The starting design is an 82-residue minibinder that lays two helices against a CdiI immunity protein domain-containing protein from Planotetraspora. The structures here are computed, and every change in binding reflects how a model rates the predicted interface, not a measurement.

Target: MRPTQAFPILDSVEEHVRLECMDEVVGREALRIMEEVLCVVQAAPHDTSWTAYESWEAAVADLRDHVERLRRDDLTRLSDLRLLFAPTASLQELAISNGWTGHYMSLAERFDGLSLG

Starting design: NLLPPMSLRNYMGFLRAMLRRAKAFIADFSPEEKREFAEHFKEKHRQWAARYGLSPEERAAVQKEMDEFFAQVAREDAAANQ

Predicted structure:
């Protein structure tokens, strides 16, 4: 590495632009993903027995809360959202139990492509 | 009750996608945390393979795939820490 030949101003500008772009784009894509999740969960069967949710209504309420927070740019539950999408976690259980594993794989792949904190 | 049957081929495609996601998810875990997650992952997929109606031979293939995948993850982790 040649630190004396680094261009700190270019790195700083590039970093700033990337952060603003990723946050705005990431938030909109996360919202689209979660709107699709909510839609498929409401359209599919309602088996939550293998999840930590107490009921289908609790699952829908949690998903709606995520959607509404993303709509208002409230990122305070992002870590919970990442856990929701974690391998073996509640969304995977819902998809397996209710027959939408193909859709889940697509949504999870899109979610993994986001830069969430 | 069992889920609608899924072929081994289709289940293996799903499993490989989930293994790839799992590797990325645990990349920053300690070695002990990675081993604990791997055992949890394998337990869940053993249960799911049974729910999809895979035969004992097919479930053994699923188990072997997971064992080999996580063994490779551990080898790569050890090499990266050298």
């Amino acid at each position: 590495m040649r630190p004396t030949q680094a261009f700190p101003i270019l790195d700083s500008v590039e970093e700033h632009v990337r952060l603003e772009c990723m946050d705005e784009v990431v938030g909109r894509e996360a919202l689209r993903i979660m709107e699709e999740v909510l839609c498929v969960v409401q359209a599919a069967p309602h088996d939550t027995s293998w999840t930590a949710y107490e009921s289908w209504e609790a699952a829908v309420a949690d998903l709606r809360d995520h959607v509404e927070r993303l709509r208002r740019d409230d990122l305070t539950r992002l870590s919970d959202l990442r856990l929701l999408f974690a391998p073996t976690a509640s969304l995977q259980e819902l998809a397996i139990s209710n027959g939408w594993t193909g859709h889940y794989m697509s949504l999870a792949e899109r979610f993994d492509g986001l830069s969430l904190g | 009750n069992l889920l609608p049957p899924m072929s081994l081929r289709n289940y293996m495609g799903f499993l490989r996608a989930m293994l790839r996601r799992a590797k990325a998810f645990i990349a920053d875990f300690s070695p002990e945390e990675k081993r604990e997650f791997a055992e949890h992952f394998k337990e869940k997929h053993r249960q799911w393979a049974a729910r999809y109606g895979l035969s004992p031979e097919e479930r053994a293939a699923v188990q072997k795939e997971m064992d080999e995948f996580f063994a490779q993850v551990a080898r790569e982790d050890a090499a990266a820490n050298q």

On binder helix 1, F14 and M18 cover a patch formed by target Q92, I96, T101, Y104 and M105, R21 reaches target D112, and A22 and F25 meet the target loop around P87. Helix 2 runs past target T88, E93, I96 and W50, while the binder's L3, in an N-terminal loop, rests against target S97. Each step mutates the best design so far, the incumbent, and is compared with it.

The first step, F25V, is predicted to bind far worse. The phenylalanine on helix 1 lies against target A86 and P87, and with valine the model finds no convincing placement for the binder. A short, branched side chain probably cannot cover that loop as a ring does.

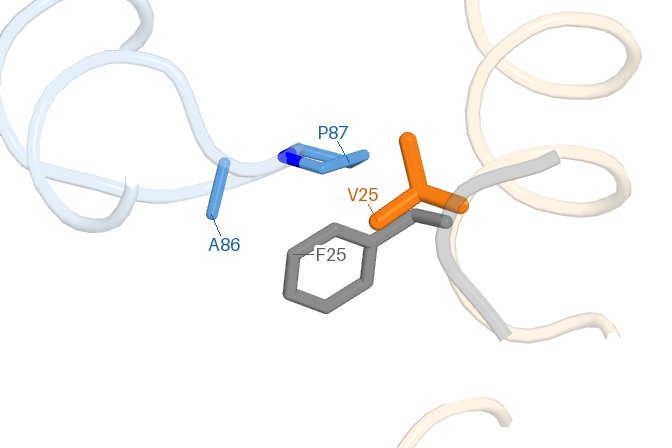
F25V beside target A86 and P87, with the old side chain in gray, the new one in orange and target residues in blue. Dashes in these pictures mark polar contacts in a single prediction; the text goes by what most predictions agree on, which may be fewer bonds.

With R21F, computed binding goes down sharply. The arginine hydrogen-bonds to the target's F85 backbone and to Y104, touches A108 and forms a salt bridge with D112. Phenylalanine can supply none of the polar interactions, which may be why no reliable pose emerges.

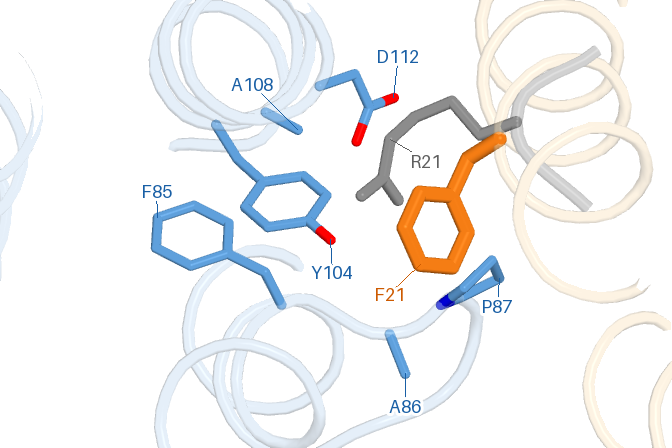
R21F, laid onto the earlier pose, near target F85, Y104, A108 and D112.

F41Y, on helix 2, is computed to be unfavorable. Tyrosine keeps the contact with target T88, adds P87 and hydrogen-bonds to Q92. However, binder F14 loses Q92 and binder H40 loses its hydrogen bond to T88, so the hydroxyl seems to be accommodated at its neighbors' expense.

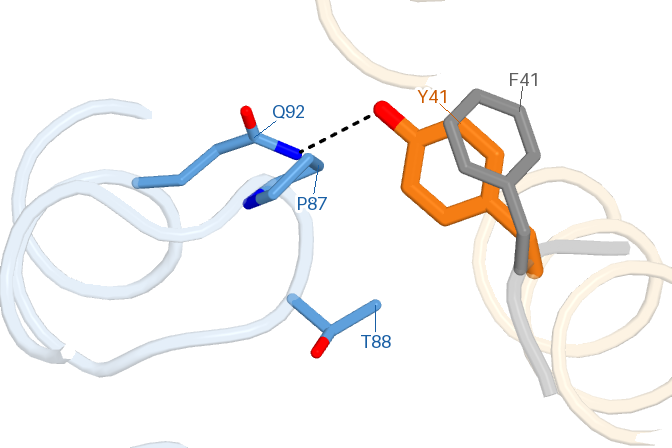
F41Y with target P87, T88 and Q92.

Predicted binding is greatly reduced by M18Y. Methionine fits against target Q92 and Y104, whereas the tyrosine variant has no dependable pose. A rigid ring may be too bulky for a space that suits a flexible chain.

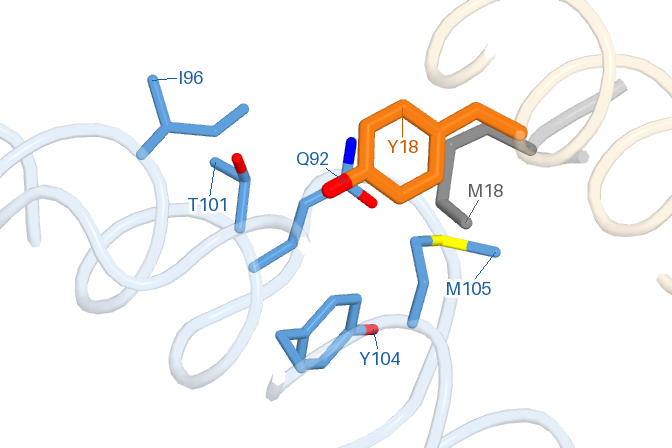
M18Y among target Q92, I96, T101, Y104 and M105.

W48M leaves predicted binding essentially unchanged. The helix 2 tryptophan spans target T88, Q92, E93 and I96, and methionine retains only I96. Binder R51 gains a salt bridge to target E93, while binder Q47 loses target W50. The large ring appears dispensable despite its reach, though the incumbent stays as it is.

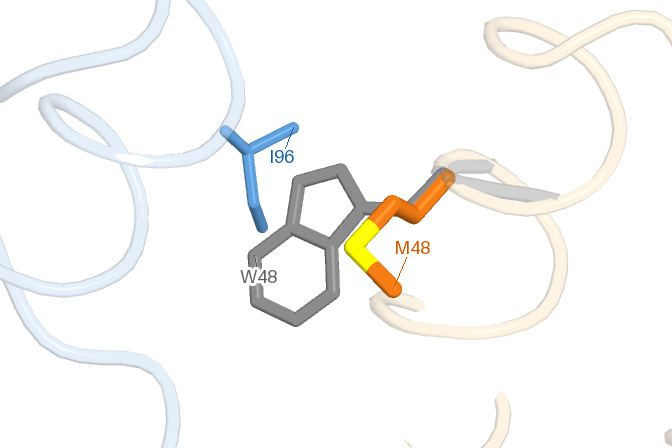
W48M next to target I96, with the old binder laid onto the new pose.

The pair E36A/Y52F is predicted to bind better and becomes the incumbent. Position 36, on helix 2, has no lasting target contact before or after. At 52, phenylalanine stays against target I96 but gives up the tyrosine's hydrogen bond to that residue's backbone. A purely nonpolar ring may suit this spot, but the gain cannot be assigned to either mutation alone.

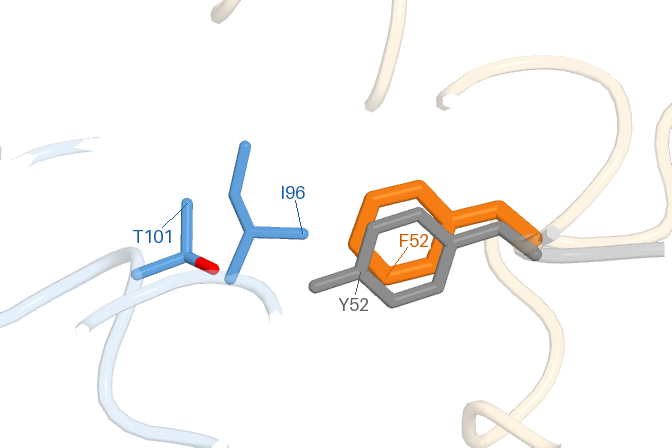
Y52F with target I96 and T101.

L3M is predicted to be damaging. In this incumbent the loop leucine touches target I96 and S97, and methionine touches the same residues. The contacts don't explain the loss, although leucine's more compact shape could matter.

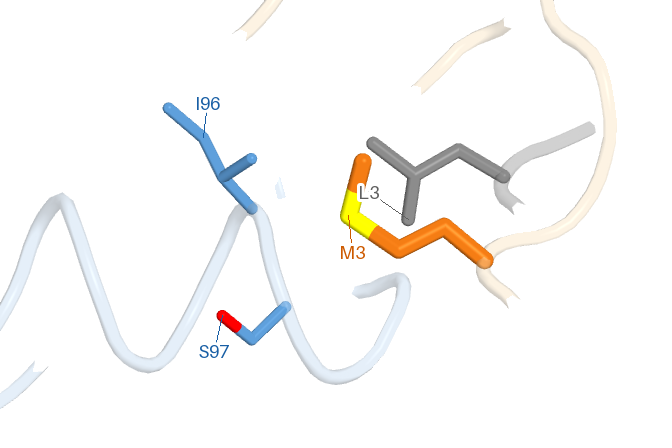
L3M against target I96 and S97.

F37V is predicted to be tolerated, with no real change, and is not kept. This helix 2 phenylalanine only grazes target P87 and T88. Valine makes no persistent contact, and binder H40 stops resting against T88, which suggests these contacts contribute little here.

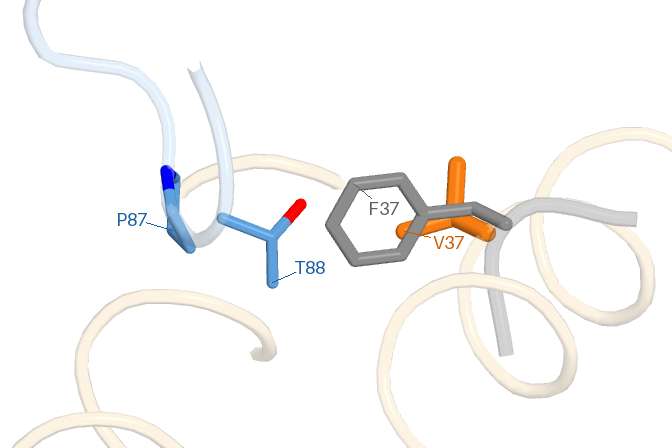
F37V near target P87 and T88.

Computed binding goes up with L19Q, which joins E36A/Y52F in the incumbent. Neither leucine nor glutamine at this helix 1 position holds a contact with the target. Any benefit is presumably indirect, perhaps through how the helix sits within the binder.

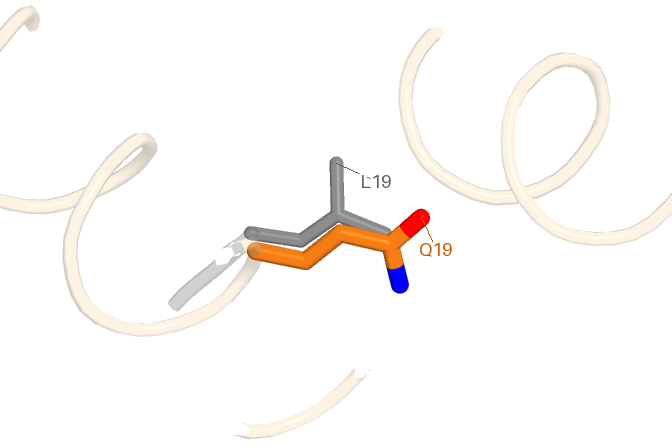
L19Q, with no target residue close enough to be drawn.

F14M/K44E is predicted to bind much worse. F14 lies against target Q92, I96, T101 and M105, and methionine keeps only T101, though binder M18 picks up M105. On helix 2, glutamate at 44 still touches target T88 but replaces the salt bridge to E93 with neighboring negative charges. Lost nonpolar contact and repulsion are both plausible causes, and this step cannot separate them.

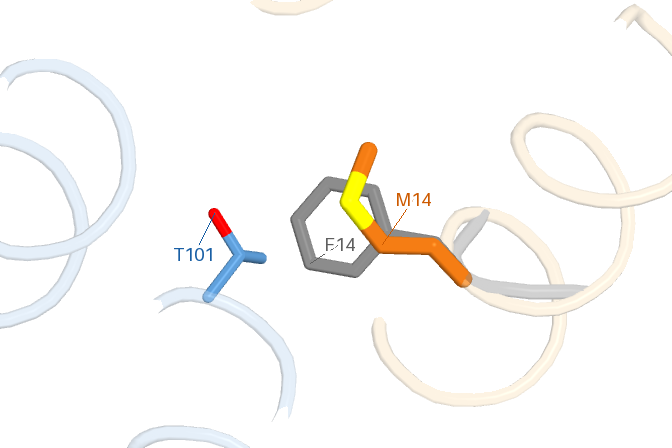
F14M beside target T101, with the old binder laid onto the new pose.

L3M comes up again, now with Q19 present, and predicted binding is strongly reduced. Methionine once more touches target I96 and S97, just as leucine does. The cause remains unclear, but the direction holds in both backgrounds.

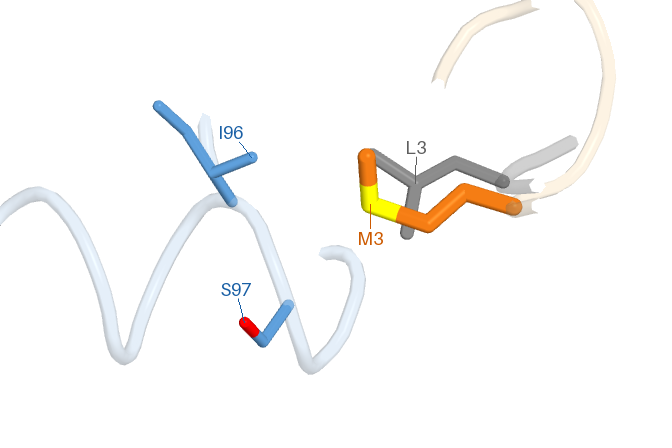
L3M with target I96 and S97.

For K44A, computed binding stays about level, and the incumbent is retained. Alanine drops the salt bridge to target E93, keeps T88 and touches target P3. The bridge therefore seems optional, and its loss alone is unlikely to account for the F14M/K44E result.

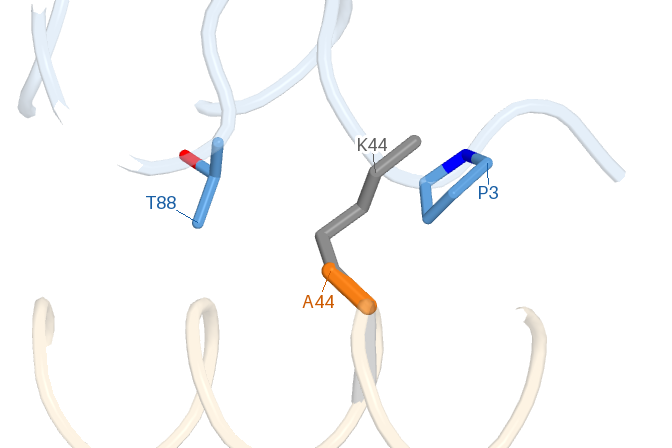
K44A near target P3 and T88, with the old binder laid onto the new pose.

F14K is computed to be highly unfavorable. Like methionine, lysine holds only target T101, leaving Q92, I96 and M105, and binder M18 again picks up M105. Binder A22 also loses target P87, and binder W48 loses T88. This single mutation supports the idea that the largely nonpolar patch needs a broad ring at 14.

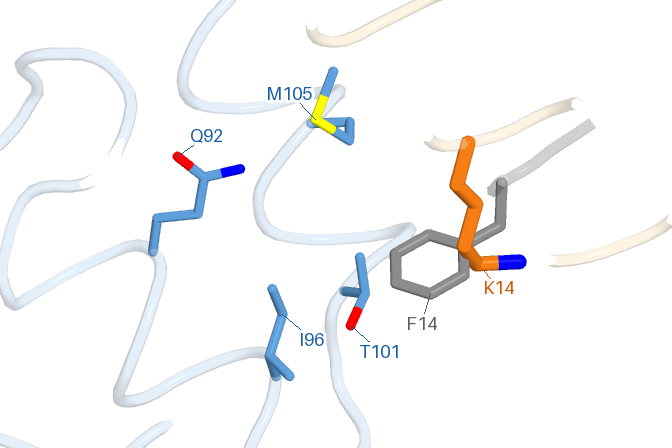
F14K among target Q92, I96, T101 and M105.

Under L3D/R21G, computed binding falls a long way. The pose shifts, and aspartate at 3 trades target I96 and S97 for the stretch from G99 to G102, where it makes new hydrogen bonds. Glycine at 21 only brushes target P87, abandoning the arginine's links to F85, Y104, A108 and D112, and binder F14 loses Q92. Losing the arginine would fit the R21F result, but either mutation could contribute.

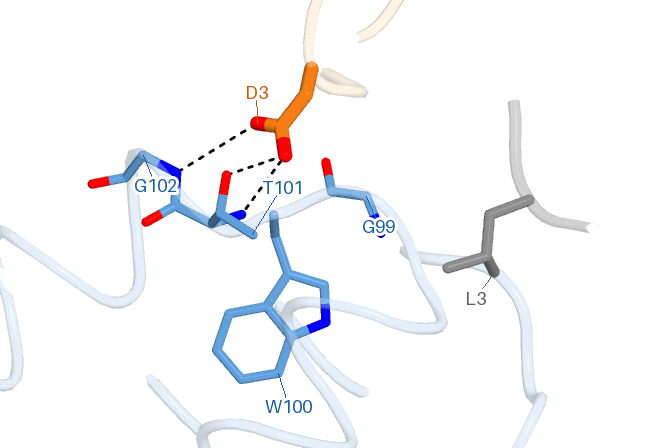
L3D beside target G99, W100, T101 and G102, with the old binder laid onto the new pose.

A22V is predicted to bind worse. Valine meets target P87 as alanine does, but binder M18 moves from target Y104 toward P87 and M105, and binder F14 loses Q92. The added bulk seems to nudge helix 1 out of its seat.

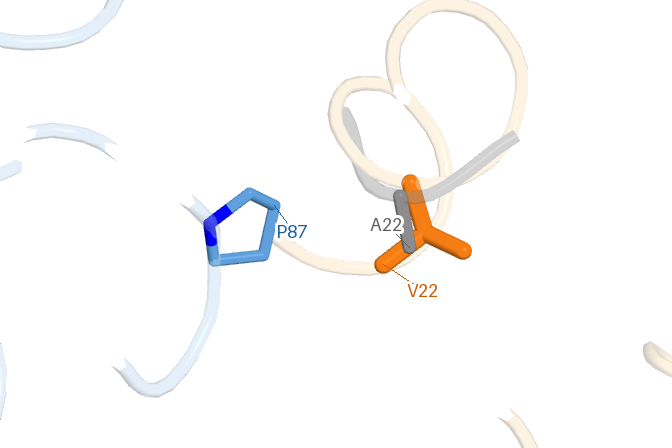
A22V against target P87, with the old binder laid onto the new pose.

L3F is predicted to be severely damaging. The ring contacts target I96 and S97, just like leucine, so the contacts again offer no explanation. Together with L3M, it suggests that the site depends on leucine's shape as well as its nonpolar character.

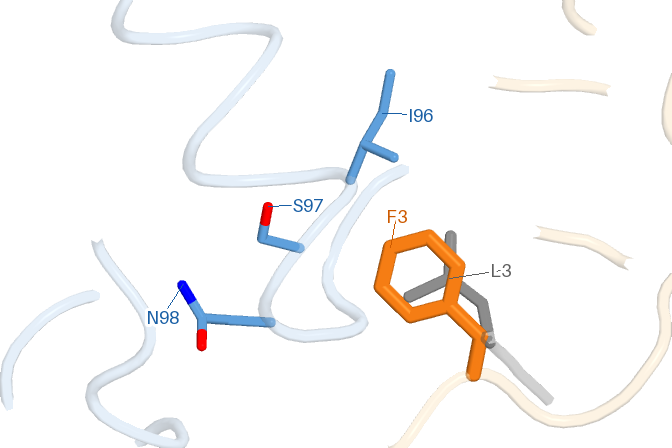
L3F with target I96, S97 and N98.

Predicted binding drops steeply with A22L. Target P87 is still in contact, but binder M18 again leaves Y104 for P87. On helix 2, W48 loses a hydrogen bond and R51 a salt bridge, both to target E93, and new contacts with target M105 and W50 do not make up the difference. Leucine fares worse than valine, as expected if room beside the proline is tight.

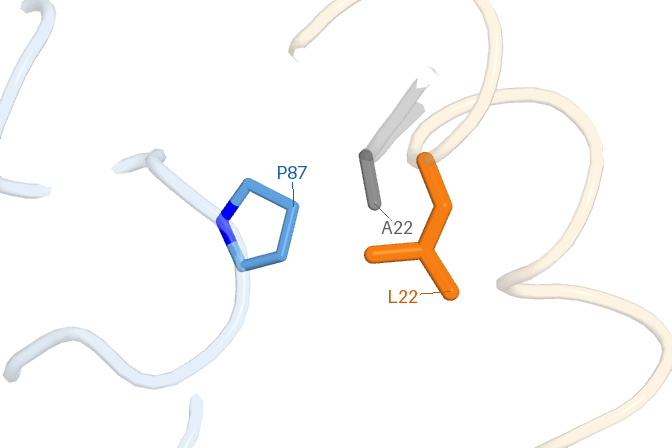
A22L against target P87.

W48D is computed to be favorable and is carried forward. Aspartate keeps target I96 but gives up the tryptophan's contacts with T88 and Q92 and its hydrogen bond to E93, and it places a negative charge near that glutamate. Meanwhile, binder H45 gains a hydrogen bond to target Q92. Removing the ring may let the histidine engage, but the smaller methionine brought no gain in an earlier background, so size alone is an incomplete explanation.

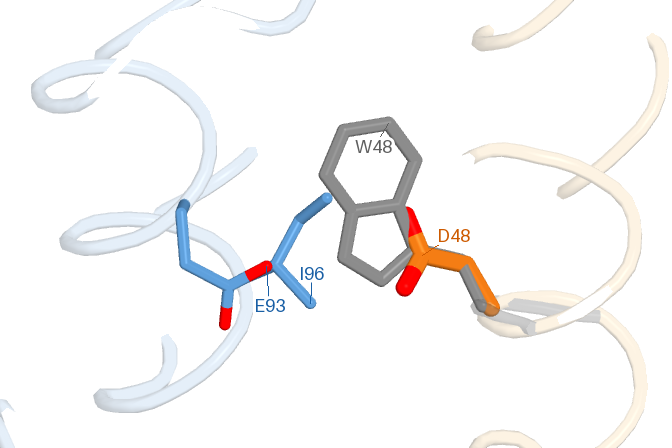
W48D near target E93 and I96, with the old binder laid onto the new pose.

F41L/K44R is predicted to bind far worse. Leucine at 41 barely reaches target T88, while arginine at 44 preserves the E93 salt bridge and adds contact with target P3 and T88. Binder R20 gains a salt bridge to target E109, but binder F14, M18 and A22 lose Q92, Y104 and P87, respectively. Helix 1 appears to be unseated, though neither mutation can be singled out.

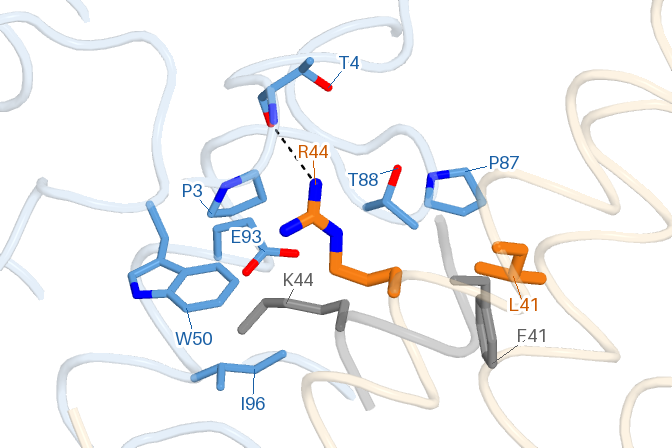
F41L/K44R with target P3, T4, W50, P87, T88, E93 and I96.

The best design overall is L19Q/E36A/W48D/Y52F, which has a confidently modelled interface and is predicted to bind far better than the start.

Final design: NLLPPMSLRNYMGFLRAMQRRAKAFIADFSPEEKRAFAEHFKEKHRQDAARFGLSPEERAAVQKEMDEFFAQVAREDAAANQ

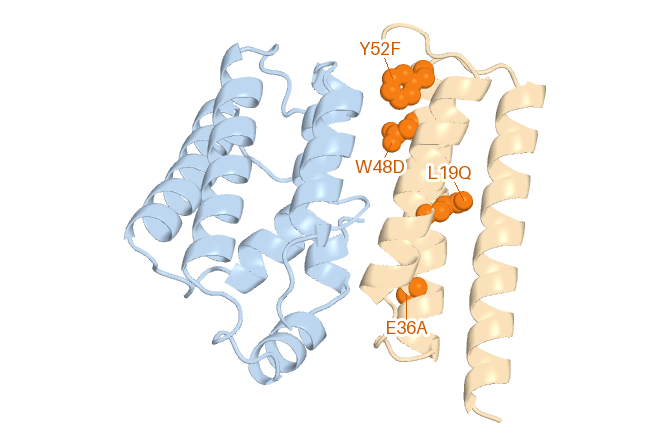
The final complex, with the target in pale blue, the binder in pale orange and the side chains that differ from the start as orange spheres.

For this target, the predictions favor keeping the binder's helix 1 face intact. That means a phenylalanine at 14 over target I96, T101 and M105, a flexible methionine at 18 against Q92 and Y104, and an arginine at 21 bonding to F85, Y104 and D112. At target P87, they favor a small alanine at 22 beside an aromatic ring at 25. Leucine is preferred at binder position 3 and phenylalanine at 41, and a phenylalanine at 52 is compatible with target I96.

There is more latitude at binder positions 37, 44 and 48. Aspartate is the best residue tried at 48, in a model where binder H45 bonds to target Q92 and binder K44 and R51 pair with E93. Positions off the interface can matter too, as glutamine at 19 shows. The predictions argue against extra bulk at 18 or 22, removing the ring at 14 or 25, replacing R21, and adding contacts that pull helix 1 away from target Q92 and Y104.